User: One phenylalanine stands out on the target, sitting on a helix at a site otherwise rich in leucines. The target is a winged helix-turn-helix transcriptional regulator from Myxococcota, a fold best known for binding DNA, and the binder is a 93-residue minibinder. How does the binder meet that phenylalanine?
Target sequence: MSDAKRQRAAADIAALLDTPLLRALAEPARLEVLKVLLVHGRGDVASIAEHLPQDRSVVSRHLQTLEDAGVVRSTREGRHRLYEIEGDFLVERFDFLAARMRQLSSICCPPVTDTKKKRA
Starting binder sequence: MSRYERIKKIMRKMLKDPEVREALKEARKEKKFDSIGDAVAYILELLKTSGFSKYAPQFNLGELLFVAFMFALMFQGGLDVDEMEEVLERNTN

Model: The phenylalanine is the target's F94, and the binder's helix 5 covers it with L65, F66 and F69. Further along that helix, L73 and M74 reach the target's L38. At the other end of the site, the binder's R3 and Y4 meet the target's D88, and R3 also pairs with D95. All of this, the structures as well as the verdicts on binding, is calculated; no experiment stands behind it.

User: Take L61W first. The binder's L61, on helix 5, rests against the target's A98. What does tryptophan do there?

Model: Predicted binding is unchanged, so the starting design remains the current lead. W61 still rests against the target's A98. Both side chains are nonpolar, and the larger one seems to find nothing extra to hold.

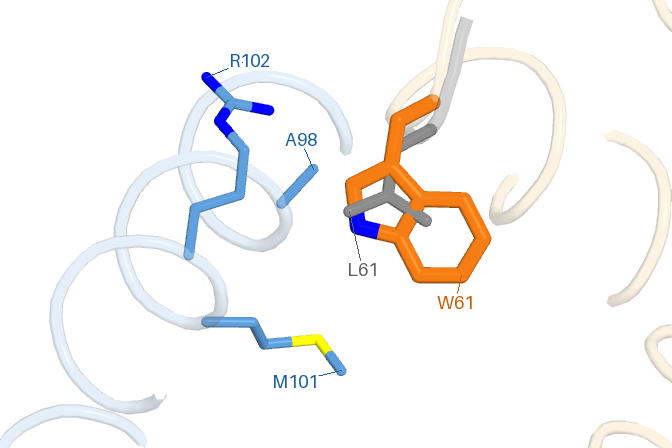
L61W close-up, with the old side chain in gray, the new one in orange and the target's A98, M101 and R102 in blue. Only one of the repeated predictions is pictured each time, with dashes for its possible hydrogen bonds; only those that persist from model to model count as bonds in the text.

User: What about I7V? The lead's I7, on helix 1, lies against the target's V91.

Model: Predicted affinity falls, and the lead keeps I7. V7 has no lasting contact with the target in the model. Valine is one carbon shorter than isoleucine, which probably leaves it short of V91.

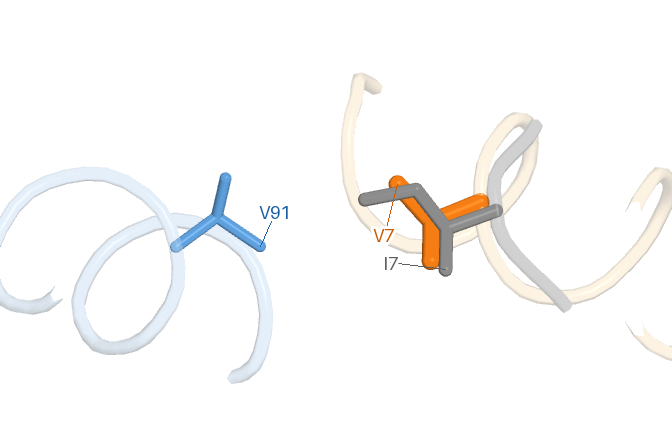
I7V close-up beside the target's V91.

User: Next is G62I, also on helix 5. G62 has no side chain and only grazes the target's F94, D95 and A98. Does isoleucine suit the spot?

Model: This mutant underperforms the lead in silico by a wide margin, so G62 stays. The model no longer places the binder on the target with any confidence, which leaves no new contacts to read. The likely problem is size: isoleucine puts bulk where glycine leaves the two chains room to sit close.

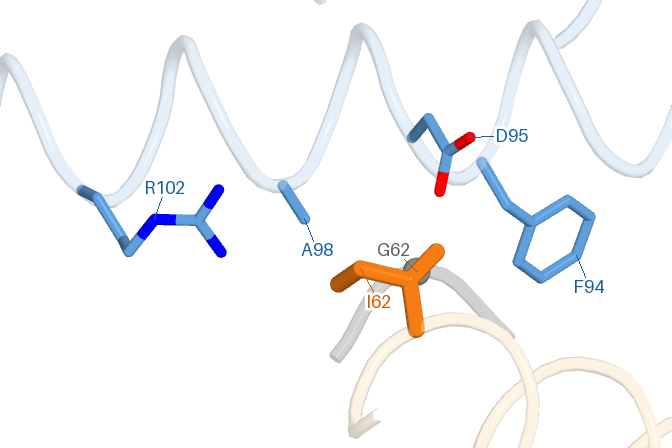
G62I close-up, with the target's F94, D95, A98 and R102.

User: Consider R3K, on helix 1. R3 lies against the target's V91, forms a salt bridge with D95, and hydrogen-bonds to D88 through its own backbone. Is lysine an even trade?

Model: No, predicted binding is reduced, and R3 stays in the lead. K3 keeps V91 and the salt bridge with D95, but the backbone hydrogen bond to D88 is gone, and so is the contact between the binder's F69 and the target's L25. The positive charge is the same in both, so charge alone can't account for the drop; the lost contacts may.

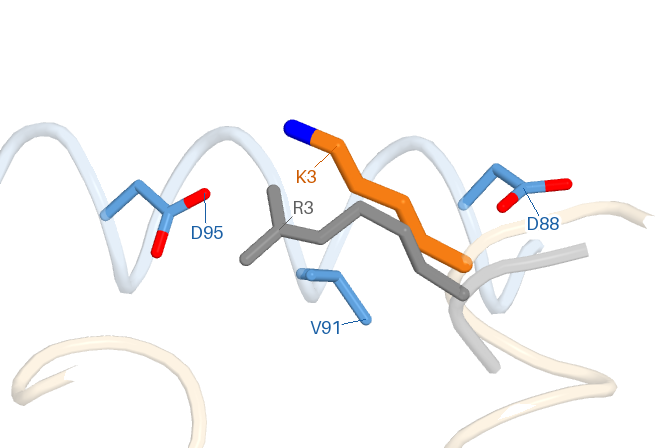
R3K close-up, with the target's D88, V91 and D95.

User: Now L79W. The lead's L79 sits in a loop after helix 5 and touches the target's V39. Would a larger nonpolar side chain do as well?

Model: It underperforms the lead in silico, so L79 is retained. W79 still touches V39, so the contacts don't explain the drop. Tryptophan's extra bulk may fit poorly here, but that is only a guess.

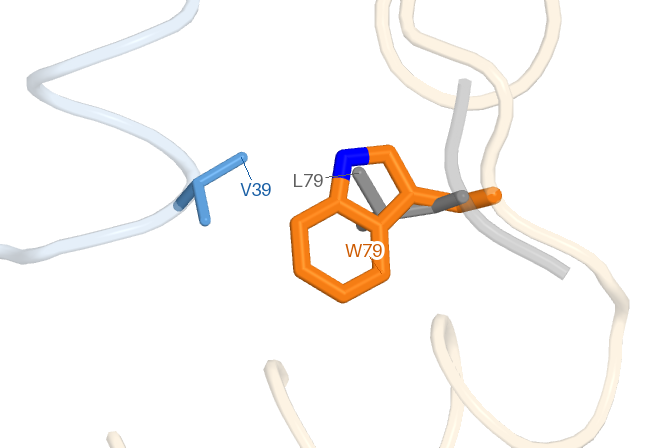
L79W close-up beside the target's V39.

User: Back to position 61, where the lead still has L61 against the target's A98. What happens with L61E?

Model: Predicted affinity rises, and L61E is carried forward in a new lead. E61 gives up the contact with A98 and forms a salt bridge with the target's R102. A negative charge facing a positive one is the likely reason, and it fits with tryptophan, which has no charge, bringing no gain at this position.

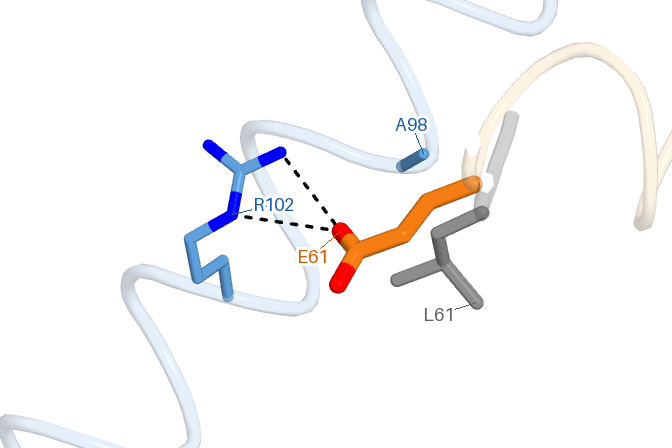
L61E close-up, with the target's A98 and R102.

User: Two residues along is E63Q. E63 makes only marginal contact with the target's V91 and D95. Does its charge matter?

Model: The mutant's predicted binding is reduced, so E63 stays. Q63 holds no stable contact with the target, and two contacts elsewhere disappear: the binder's L65 with the target's L97, and F69 with L31. Why losing one charge should do this isn't clear from the model, particularly as E63 lies near D95, which is also negative.

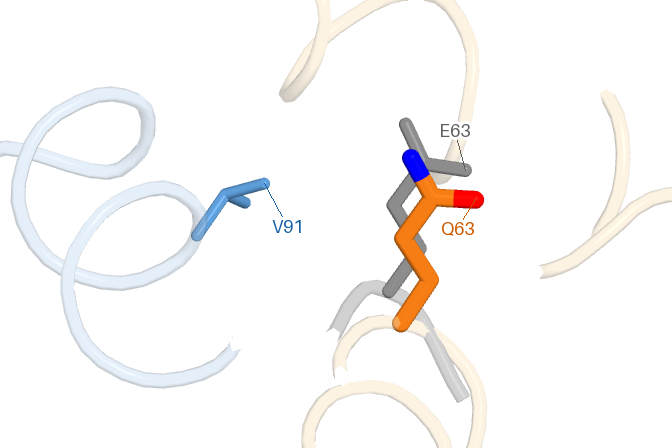
E63Q close-up beside the target's V91.

User: F66Y adds a single hydroxyl. In the lead, F66 is set among the target's L90, V91 and F94. Can tyrosine take its place?

Model: Not without a cost: predicted affinity falls, and F66 is kept. Y66 touches the same three residues, and the binder's M70 even gains a contact with the target's L38. The likely drawback is the polar hydroxyl in nonpolar surroundings.

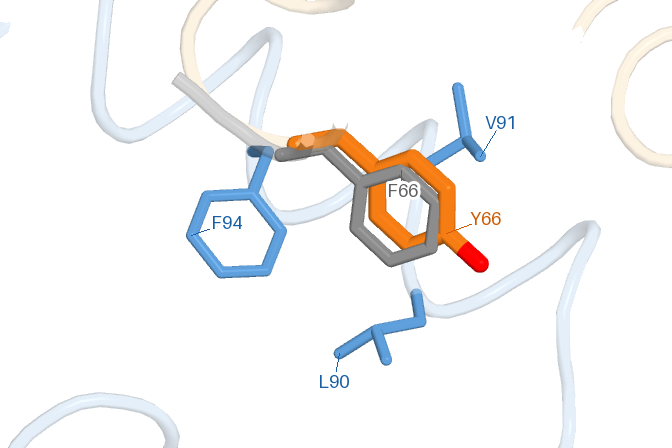
F66Y close-up, with the target's L90, V91 and F94.

User: On helix 1, Y4I replaces an aromatic ring with a branched chain. Y4 sits against the target's G87 and D88, and its backbone hydrogen-bonds to D88. What changes?

Model: This mutant underperforms the lead in silico, so Y4 stays. I4 itself keeps all of those contacts, but its neighbors don't: S2 and R3 both lose their hydrogen bonds to D88, and F69 loses the target's L31. Isoleucine is smaller and has no ring, which may be why this end of the binder holds less well.

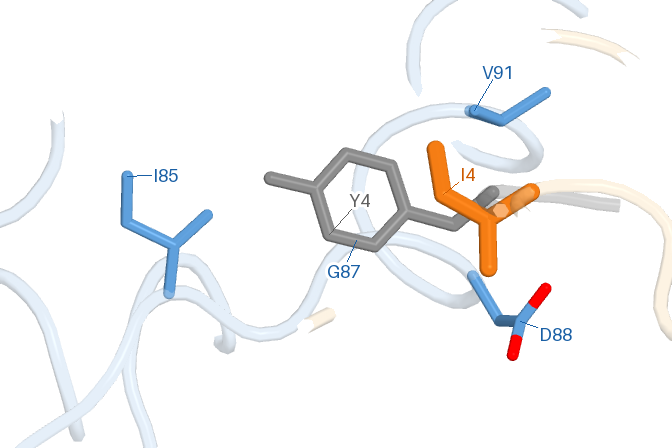
Y4I close-up, with the target's I85, G87, D88 and V91.

User: G77A is near the end of helix 5. G77 has no lasting contact with the target. Does adding one methyl group matter?

Model: It does here: predicted binding is improved, and G77A joins L61E in the lead. A77 comes just within reach of the target's K35 and V39. The methyl group may add a little nonpolar surface, but contacts this faint don't fully explain the gain.

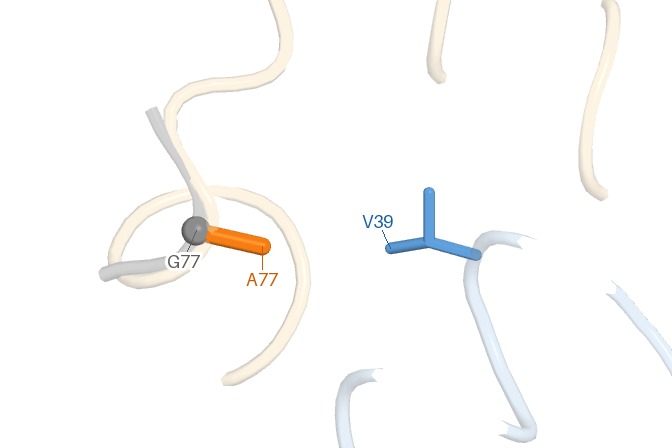
G77A close-up beside the target's V39.

User: Return to position 4 with Y4F. The lead's Y4 still sits against the target's G87 and D88, with its backbone hydrogen-bonded to D88. What if only the hydroxyl goes?

Model: Predicted binding is unchanged, and the lead keeps Y4. F4 makes every contact that Y4 made. The hydroxyl appears dispensable, which, set beside the isoleucine result, suggests that the aromatic ring is what counts.

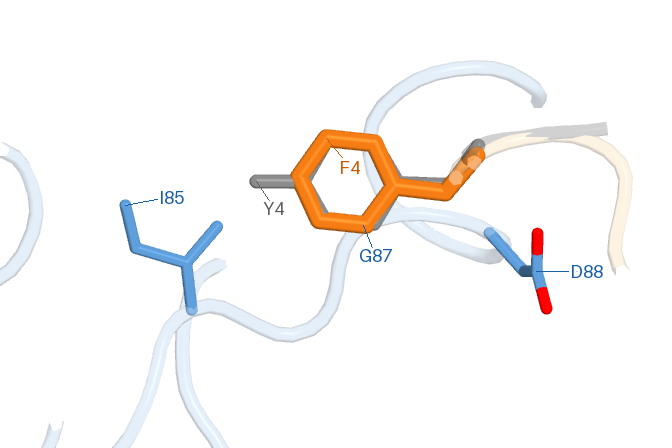
Y4F close-up, with the target's I85, G87 and D88.

User: K29R is on helix 2, where K29 has no lasting contact with the target. Does arginine find one?

Model: It doesn't, and the mutant performs level with the lead in silico, so K29 remains. R29 keeps the positive charge and stays clear of the target, so little would be expected to change.

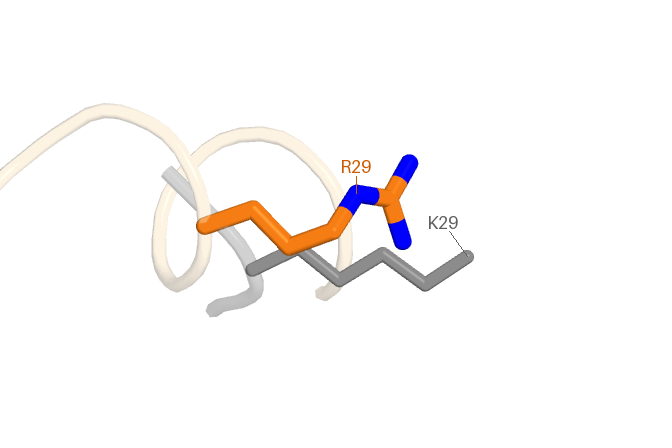
K29R close-up, with no target residue near enough to be drawn.

User: Then L73R, in the middle of the contact surface on helix 5. L73 nestles against the target's L34, K35 and L38. How does arginine fare?

Model: Predicted affinity falls sharply, and L73 stays. The model can't settle on a reliable placement for this mutant, so it shows no dependable new contacts. Arginine would bring a positive charge to a spot lined by two leucines and by K35, itself positive, and that is the probable cause.

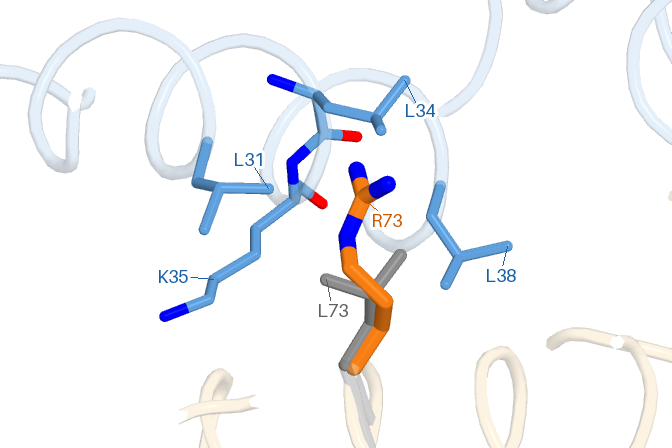
L73R laid onto the earlier design's pose, with the target's L31, L34, K35 and L38.

User: M70S is one turn earlier on the same helix. M70 lies at the edge of contact with the target's L38. Is it worth keeping?

Model: It seems so, since predicted binding is reduced without it, and the lead keeps M70. S70 stays at the edge of L38, while the binder's V87 loses its own contact with that leucine. Serine is smaller and more polar, so it probably gives this nonpolar patch less support.

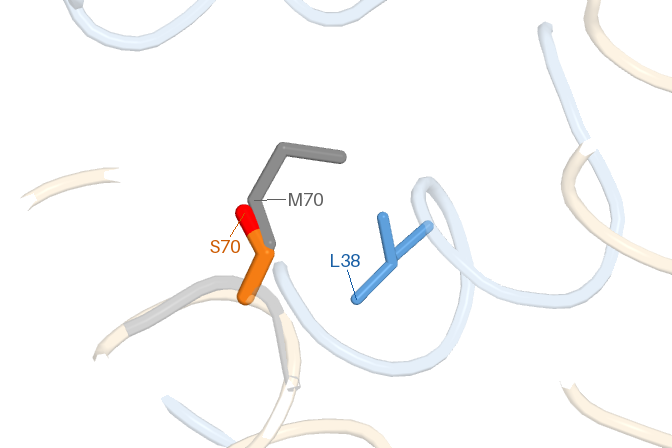
M70S close-up beside the target's L38.

User: On helix 6, N91Y changes a residue whose side chain hydrogen-bonds to the backbone of the target's L38. What does tyrosine make of that spot?

Model: Predicted binding is unchanged, and N91 stays. Y91 hydrogen-bonds to the backbone of both L37 and L38 and also lies against L38. Tyrosine can offer both a polar group and a ring, yet the added contacts bring no predicted gain.

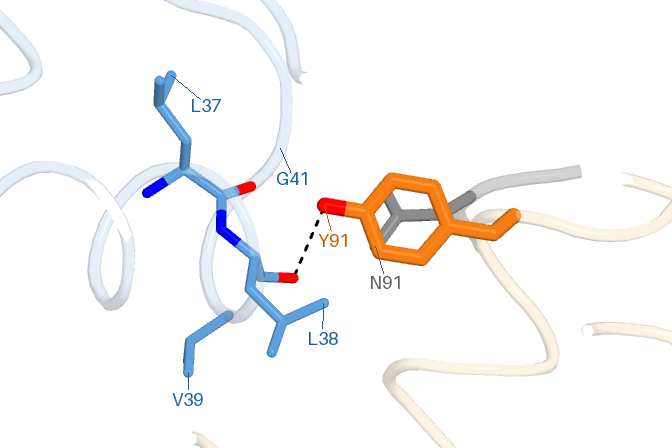
N91Y close-up, with the target's L37, L38, V39 and G41.

User: And L65M, back on helix 5? The lead's L65 touches the target's F94 and L97.

Model: The mutant matches the lead in silico, so L65 stays. M65 keeps F94 and L97 and adds A98. Both side chains are nonpolar and similar in size, which probably explains the even result.

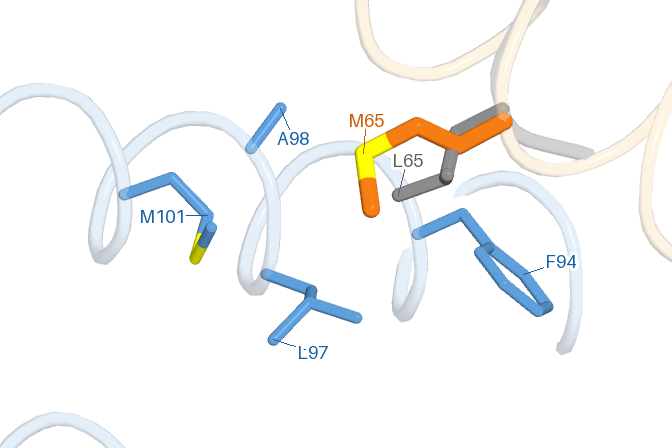
L65M close-up, with the target's F94, L97, A98 and M101.

User: Which design is best overall, then?

Model: It is the lead carrying L61E and G77A, and its predicted binding is far better than the starting design's.
Final binder sequence: MSRYERIKKIMRKMLKDPEVREALKEARKEKKFDSIGDAVAYILELLKTSGFSKYAPQFNEGELLFVAFMFALMFQAGLDVDEMEEVLERNTN

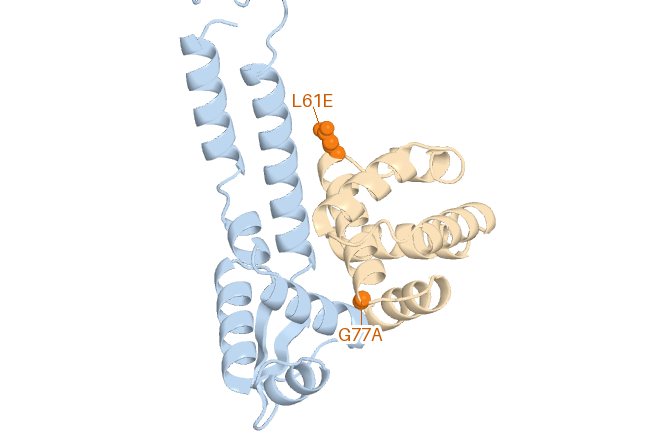
The whole final complex, with the target in pale blue, the binder in pale orange and the side chains that differ from the start as orange spheres.

User: What does this target want from a binder?

Model: The predictions favor a nonpolar stripe along helix 5, where L65, F66, F69, L73 and M74 cover the target's leucines, V91 and F94. Position 65 accepts leucine or methionine, but 66 does better without a hydroxyl, and 73 should not carry a positive charge. M70, at the edge of the stripe, is better left nonpolar than changed to serine.

Around the stripe, the needs are more specific. Position 61 favors a negative charge facing the target's R102. Position 3 favors arginine over lysine near D95, position 4 an aromatic ring by G87 and D88, and position 7 isoleucine over the shorter valine against V91. On helix 6, R90 and N91 hydrogen-bond to the backbone of the target's V39 and L38; tyrosine serves equally well at 91, while 90 is untested.

Size matters where the chains run close. Isoleucine at 62 is strongly disfavored, and tryptophan at 79 is a poorer choice than leucine. Alanine at 77 is favored over glycine, though the contacts only hint at why. The preference for glutamate over glutamine at 63 is likewise unexplained, so it is safer to keep it than to build a rule on it.